# Minibinder design against Haloferax UspA

Target, the universal stress protein UspA from Haloferax: MYHTVLVPTDGSARSRAAARRAIDLAGVYGASIHALAVIDTADLGLWTASDVPVERVQASLRDDAEMAVEEVASLAADAGVPCETAVRIGVPYREILDATAEADADLVVMATHGRTGLEHAVLGSTTERVVRLSDVAVLTVRE

Starting binder, 76 residues: MLFRVKIYPLDEDYNLTFVESAEVDSDKDDDDSEIYKRANKLFNELPLQPDESVTFKQGNFKVKVEPSEEQIKKLQ

Predicted starting complex, target first:
């Protein structure tokens, strides 16, 4: 049985598909959703090399992350499934693993790919690392 | 129902081939292995769509559960 399902989201269509799948499962088991967006510190490093003040970059990335988790919360609310949201800053796979443990989640639901395959080929897959390293079962969803 | 179990060494690059692969009938309770017992439980709890999989850690292995080729045809 499942009580808390962790759903990482980056706002992509693939992560929304994973979120919908997780919400359907949570409804079946009477579980809640923990929606998580991670602000990748690598992204912060790329932008802090510009003339843009770091506070403006951080605010923009936080707005994007909050929009991503609010979207999952909206999908959960439409389905009558309880949902909490969180935004973290760090290395995505590490933050996902840490959040899974801290929320006492018993399932992680993730998309097989986040954005385009180009990102996947260059930086490696957050999903692959979570799958490899998670102590909790990981359901991978493909749309 | 038939499902597929793939077993991988823990802490290895996913570019390596799995150390074991088997197709299992979820309706049969004929395996005493903790890996296969847990895989069967997960397959029954999480109705997998085509191209979905679930993974879990057991001992020094990472285990992947996915629908068999025949089950994928039935689900589509």

The site centres on the target strand running from V138 to V141. Binder strand 3 pairs with it, backbone to backbone, through S53 and T55. On one side, binder helix 1 lies against target Y2, L25 and Y29, and the loop after it passes target R21. On the other, binder strands 2 and 4 meet target V131, R132 and S134. Binder E52 and K57 form salt bridges with target R21 and D135, respectively.

All structures and binding effects here are computed, and none is measured. Each trial is compared with the baseline, the best design up to that point.

## The paired strand and the loop leading into it

Trial 1. Due to P47A/S53E, the predicted interaction is reinforced. In the binder loop, A47 keeps the backbone hydrogen bond that proline makes to target R21. On strand 3, E53 stays paired with target T140, giving up serine's other hydrogen bonds to that residue and forming a salt bridge with target R142. Binder L46 gains a backbone bond to target R21 but leaves target L107, and binder E52 settles against target L139. The gain could come from either edit, and both enter the baseline.

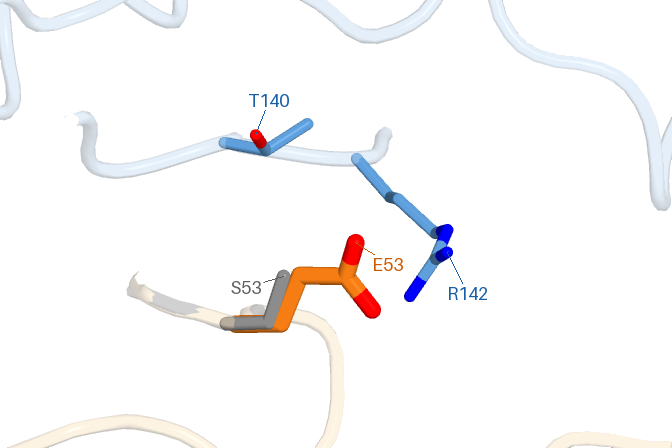
S53E beside target T140 and R142, with the old side chain in gray, the new one in orange and target residues in blue. Throughout, dashed lines are the polar contacts of just the one model drawn; the text goes by what most predictions agree on, which may be fewer bonds.

Trial 2. Versus the baseline, the E52Y/K57E variant is predicted to be a far weaker binder. No reliable pose emerges, so only the old contacts can guide us. Binder E52 lies against target R21, L139 and V141 and pairs its charge with R21, while binder K57 pairs with target D135. Tyrosine removes the first charge, and glutamate reverses the second, putting an acid where it would face another. Losing these salt bridges is a plausible cause, and the baseline stands.

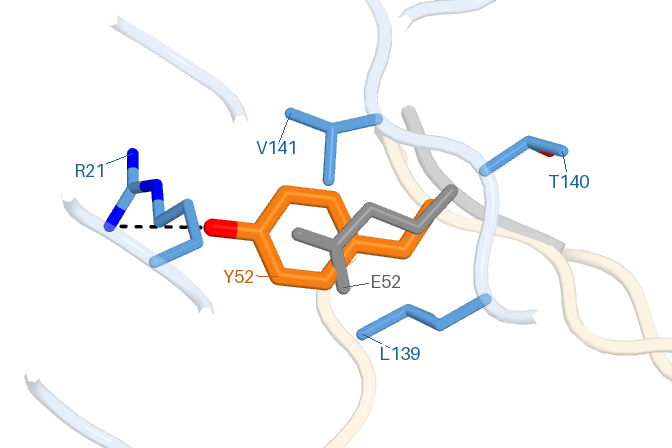
E52Y with target R21, L139, T140 and V141.

Trial 3. The binder bearing L48W/K57H is expected to stick to the target much worse than the baseline. Loop residue 48 only grazes target R21 as either leucine or tryptophan. Histidine at 57, shorter than lysine and mostly uncharged, loses the salt bridge and just brushes target S134 and D135. That is the clearest change at the interface, although the bulky tryptophan may also disturb the loop. Neither edit is kept.

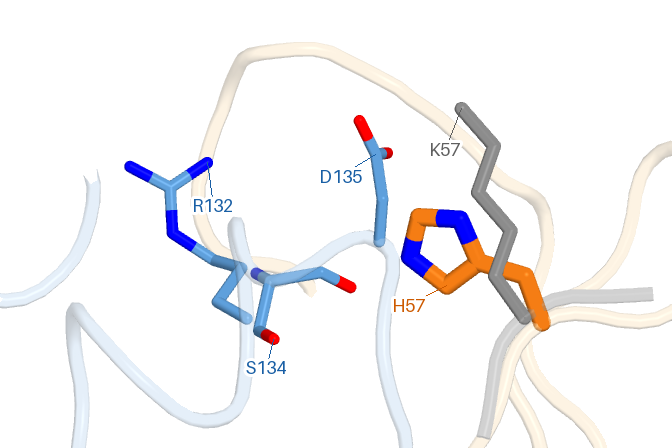
K57H with target R132, S134 and D135.

Trial 4. Once P9K/D51N is introduced, the modelled interaction strengthens. Position 9, on binder strand 1, has no lasting target contact before or after. In the loop, N51 retains the backbone pairing with target R142 and adds a hydrogen bond to that residue's backbone, which suits an amide able to donate as well as accept. Across the site, binder Y14 meets target L133, while binder L16 and K62 gain contacts with target R132. The edits' shares cannot be separated, and both are carried forward.

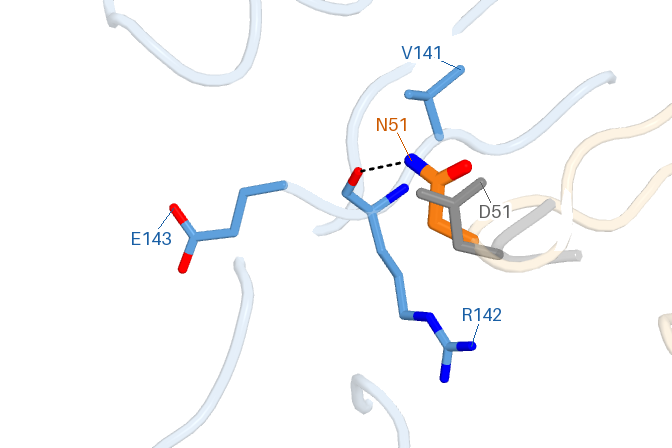
D51N with target V141, R142 and E143.

## Helix 1 and the side chains of strand 3

Trial 5. Carrying L46R/E52R, the binder forms a predicted interaction far weaker than that of the baseline, and it cannot be placed with confidence. L46, on helix 1, normally rests on target Y2 and L25, a largely nonpolar patch that would poorly accommodate a charge. Arginine at 52 would face target R21 with like charge. Either could explain the loss, so the baseline keeps L46 and E52.

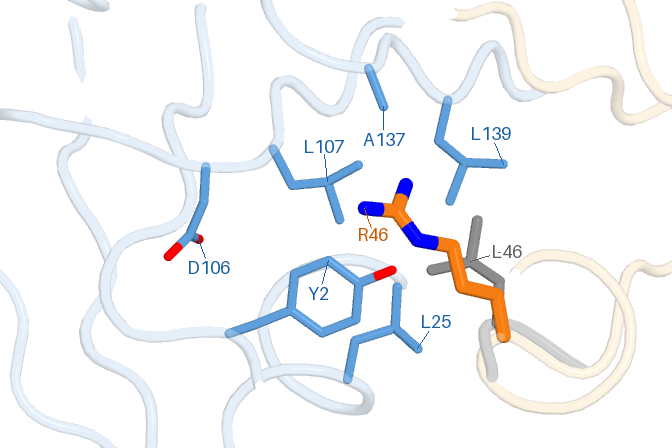
L46R laid onto the earlier design's pose, with target Y2, L25, D106, L107, A137 and L139.

Trial 6. Swapped into the baseline, E45K/L75G leaves predicted binding about the same. On helix 1, lysine gives up glutamate's packing on target M1 and Y2 and its hydrogen bond to Y2. It keeps the backbone bond to target Y29 and now leans on that ring, which may compensate. L75, on helix 2, only skims target R142, so glycine has little to lose there. The baseline is unchanged.

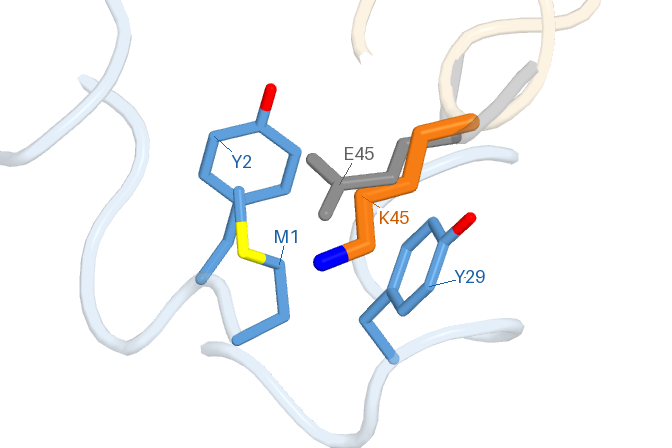
E45K with target M1, Y2 and Y29.

Trial 7. With T55M/L75W, the computed interaction is essentially undisturbed. Like threonine, M55 pairs with the backbone of target V138 and rests on target V131, suggesting that the hydroxyl is dispensable. W75 finds no stable contact, and binder K62 loses its bond to the backbone of target R132 at no evident cost. The edits are not adopted.

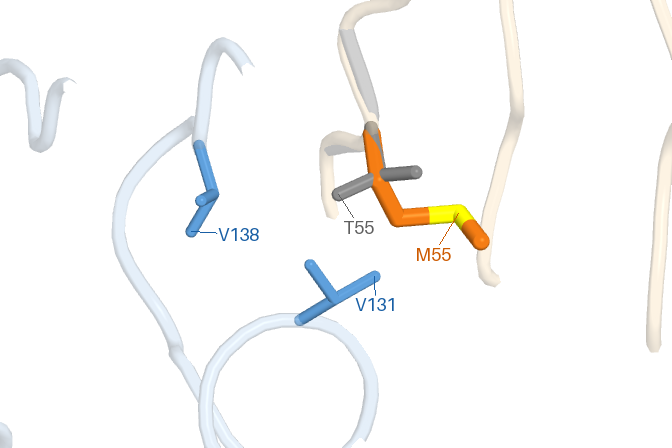
T55M with target V131 and V138.

Trial 8. Versus the baseline, the L48V/E53F variant is predicted to be about an equally good binder. V48 remains at the fringe of target R21. In this baseline, E53 no longer shows its salt bridge and holds only the backbone pairing with target T140. Phenylalanine preserves that pairing and lays its ring on T140, while binder L46 regains target L107. The extra packing brings no clear benefit, and the baseline stays.

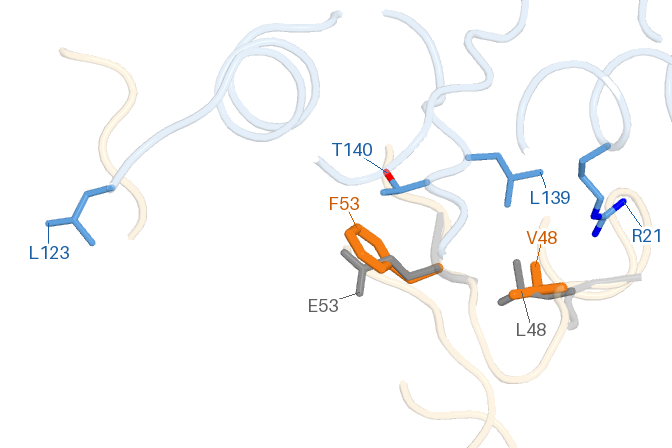
E53F and L48V with target R21, L123, L139 and T140.

Trial 9. The binder bearing I7V/E53S is expected to stick about as well as the baseline. Position 7, on strand 1, stays out of steady contact with the target. Serine at 53 restores the starting hydrogen bonds to target T140 alongside the pairing. This casts doubt on glutamate as the source of the gain in trial 1, though the background has since changed. The baseline keeps I7 and E53.

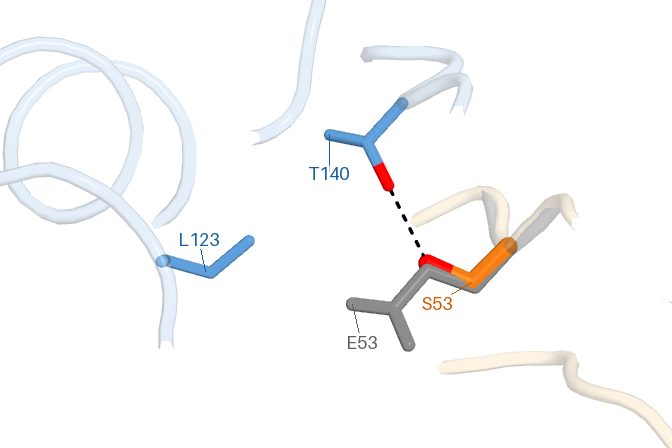
E53S with target L123 and T140.

## The flanks of the paired strand

Trial 10. Once K41Y/P50R is introduced, the predicted interaction weakens. Position 41, on helix 1, hardly reaches target M1 with either side chain. In the loop, R50 loses the backbone hydrogen bond that proline makes to target R142 and finds no replacement. A positive charge near that arginine may be unfavorable, but the cause is not isolated. Binder E45 rearranges its contacts and binder Q49 meets target R21, without rescuing the variant, which is set aside.

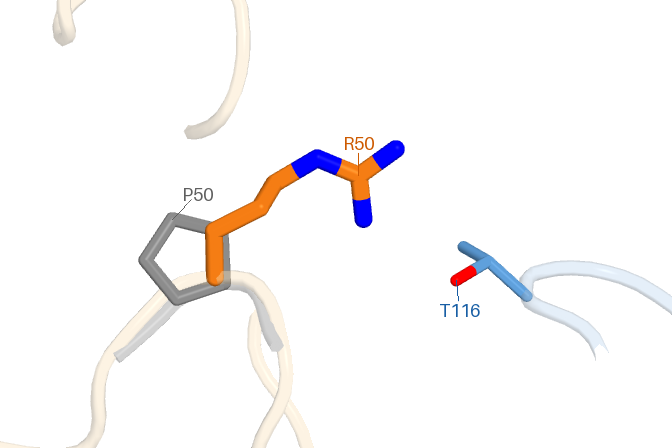
P50R with target T116.

Trial 11. Carrying E53Q/K62T, the binder forms a modelled interaction weaker than that of the baseline. Q53 stays paired with target T140 and adds a backbone bond to it. On strand 4, K62 lies along target R132 and bonds to the backbone of target V131, R132 and S134, where carbonyls at the end of a helix suit an amino group. The short threonine loses all of this, though binder K57 picks up target L133 and S134. Given the tolerance at 53, K62T is the likelier cause. Neither edit is kept.

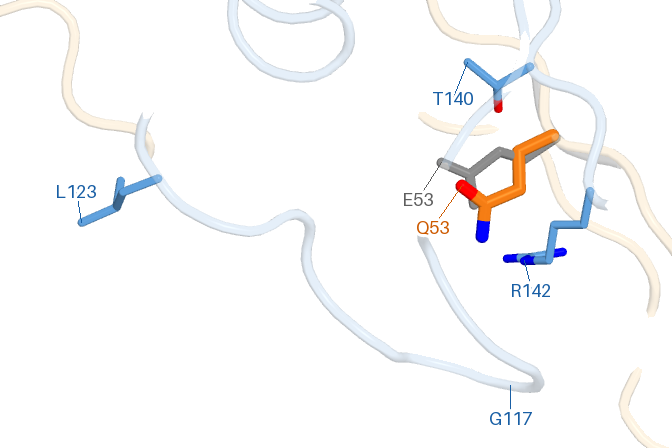
E53Q with target G117, L123, T140 and R142.

Trial 12. Swapped into the baseline, L16P/N51D does not appreciably alter predicted binding. On strand 2, proline largely withdraws from target R132, but neighboring binder D13 and N15 form hydrogen bonds to it, and binder Y14 bonds to target D135. D51 keeps the pairing with target R142 and loses asparagine's extra bond. Either that bond matters little or the new contacts offset it. The baseline retains L16 and N51.

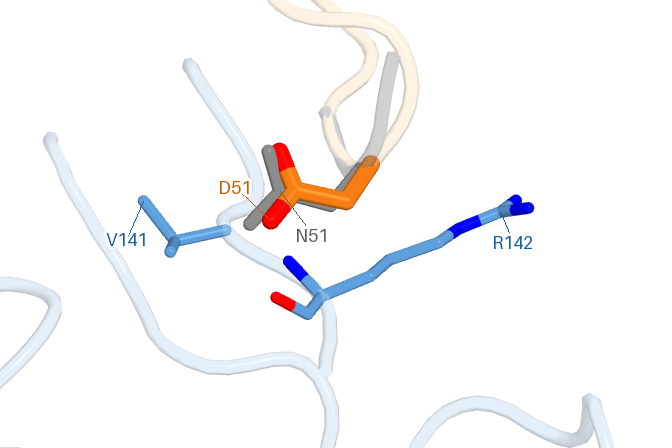
N51D with target V141 and R142.

Trial 13. Due to T55A/K57W, the predicted interaction is undermined. A55 still pairs with target V138 but is too small to reach target V131. W57 trades the salt bridge with target D135 for hydrogen bonds to the backbone of target R132 and S134, and binder Y14 slips off target L133. The lost packing and the lost charge may both contribute, and the baseline stands.

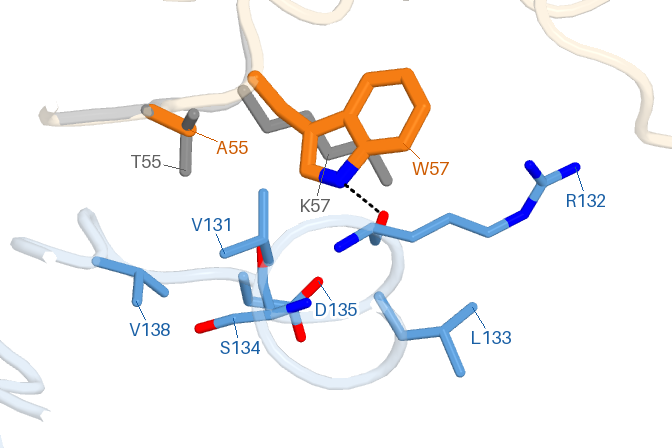
T55A and K57W with target V131, R132, L133, S134, D135 and V138.

Trial 14. Versus the baseline, the E53K/K62L variant is expected to bind about equally well. Despite the reversed charge, position 53 remains paired with target T140. L62 gives up lysine's hydrogen bonds but packs against target V131, while binder L42 reaches target A137 and binder K57 bonds to the backbone of target L133. Read with trial 11, this suggests that position 62 needs some hold on the target, polar or nonpolar. The baseline is unchanged.

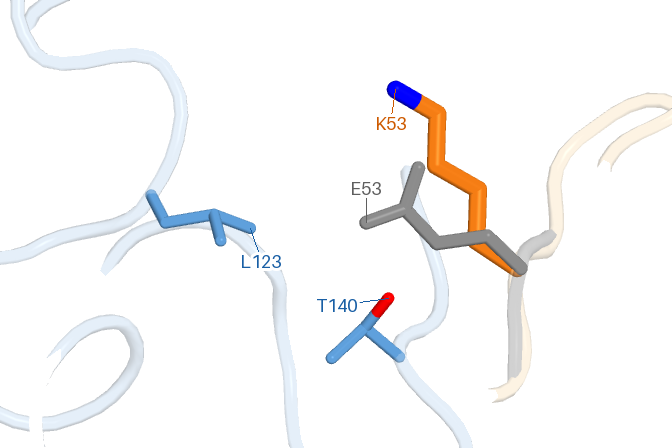
E53K with target L123 and T140.

Trial 15. The binder bearing P50Y/T55W is predicted to stick about as well as the baseline. W55 preserves the pairing with target V138 and the packing on target V131, so there appears to be room for a large ring. Y50 loses the backbone bond to target R142, as R50 does, while binder E53 recovers its salt bridge to that residue. Losing that bond therefore need not be costly, and may not explain trial 10. The edits are not adopted.

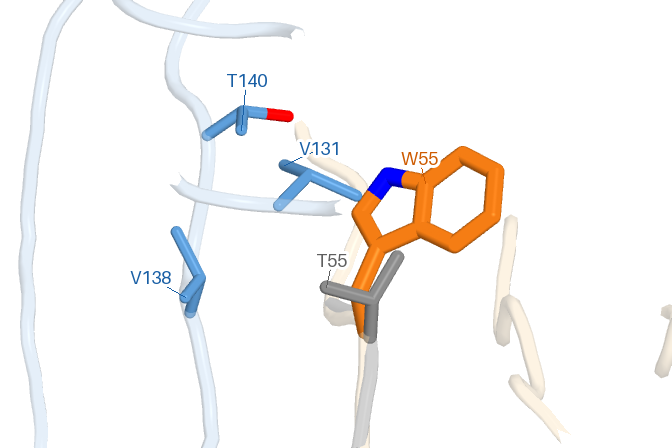
T55W with target V131, V138 and T140.

## Outside the contact surface

Trial 16. Once D29F/P67L is introduced, the predicted interaction strengthens. Neither binder position, 29 in a loop or 67 on strand 4, has a steady target contact before or after. The only change at the interface is that binder L16 leaves target R132, so the contacts do not explain the gain. An effect on the binder's own fold is possible. Both edits enter the baseline.

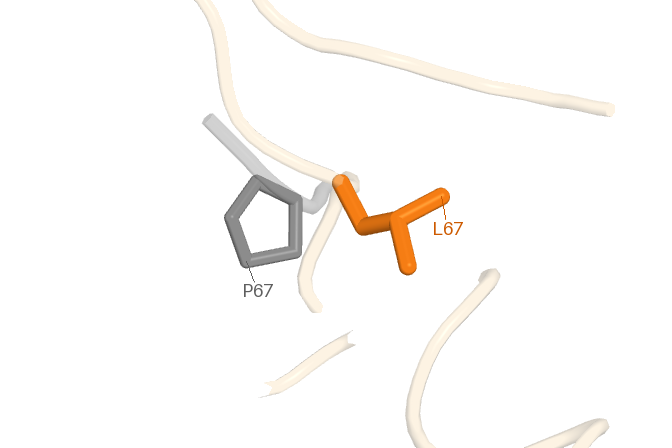
P67L, with no target residue close enough to be drawn.

## What the target wants

The best design overall carries P9K/D29F/P47A/D51N/S53E/P67L. It is predicted to bind far better than the start, and its interface is modelled with confidence.

Final binder: MLFRVKIYKLDEDYNLTFVESAEVDSDKFDDDSEIYKRANKLFNELALQPNEEVTFKQGNFKVKVELSEEQIKKLQ

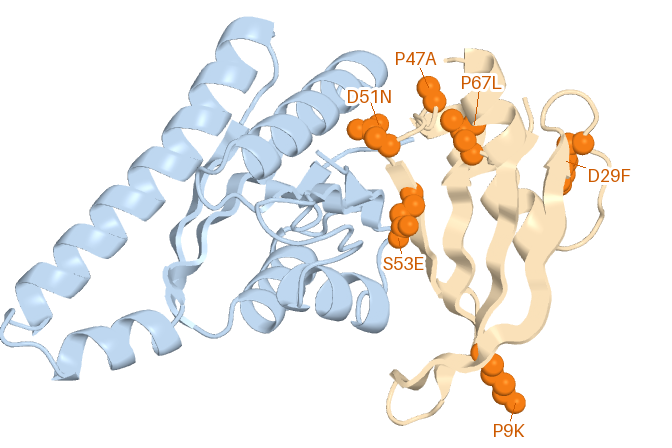
The final complex, with the target in pale blue, the binder in pale orange and the side chains that differ from the start as orange spheres.

The predictions favor a binder that pairs its backbone with target V138, T140 and R142, here through positions 55, 53 and 51. Binder V54 and F56 add nonpolar packing on target L139 and A137. Position 53 accepts small, aromatic or charged side chains, and 51 accepts asparagine or aspartate. Position 55 appears to need enough bulk to reach target V131, which threonine, methionine and tryptophan all provide.

Around that strand, the predictions favor an acid at 52 facing target R21, lysine at 57 facing target D135, and a nonpolar residue at 46 against target Y2 and L25. Position 62 does well with lysine reaching the backbone around target R132, or leucine on target V131. Positions 45 and 75 appear permissive.

Avoid above all replacing E52 or K57, since every variant that does so is predicted to bind worse. Arginine at 46 or 50, tryptophan at 48, alanine at 55 and threonine at 62 are also suspect. Each of these changes comes paired with another edit, so the warnings are inferences about individual positions.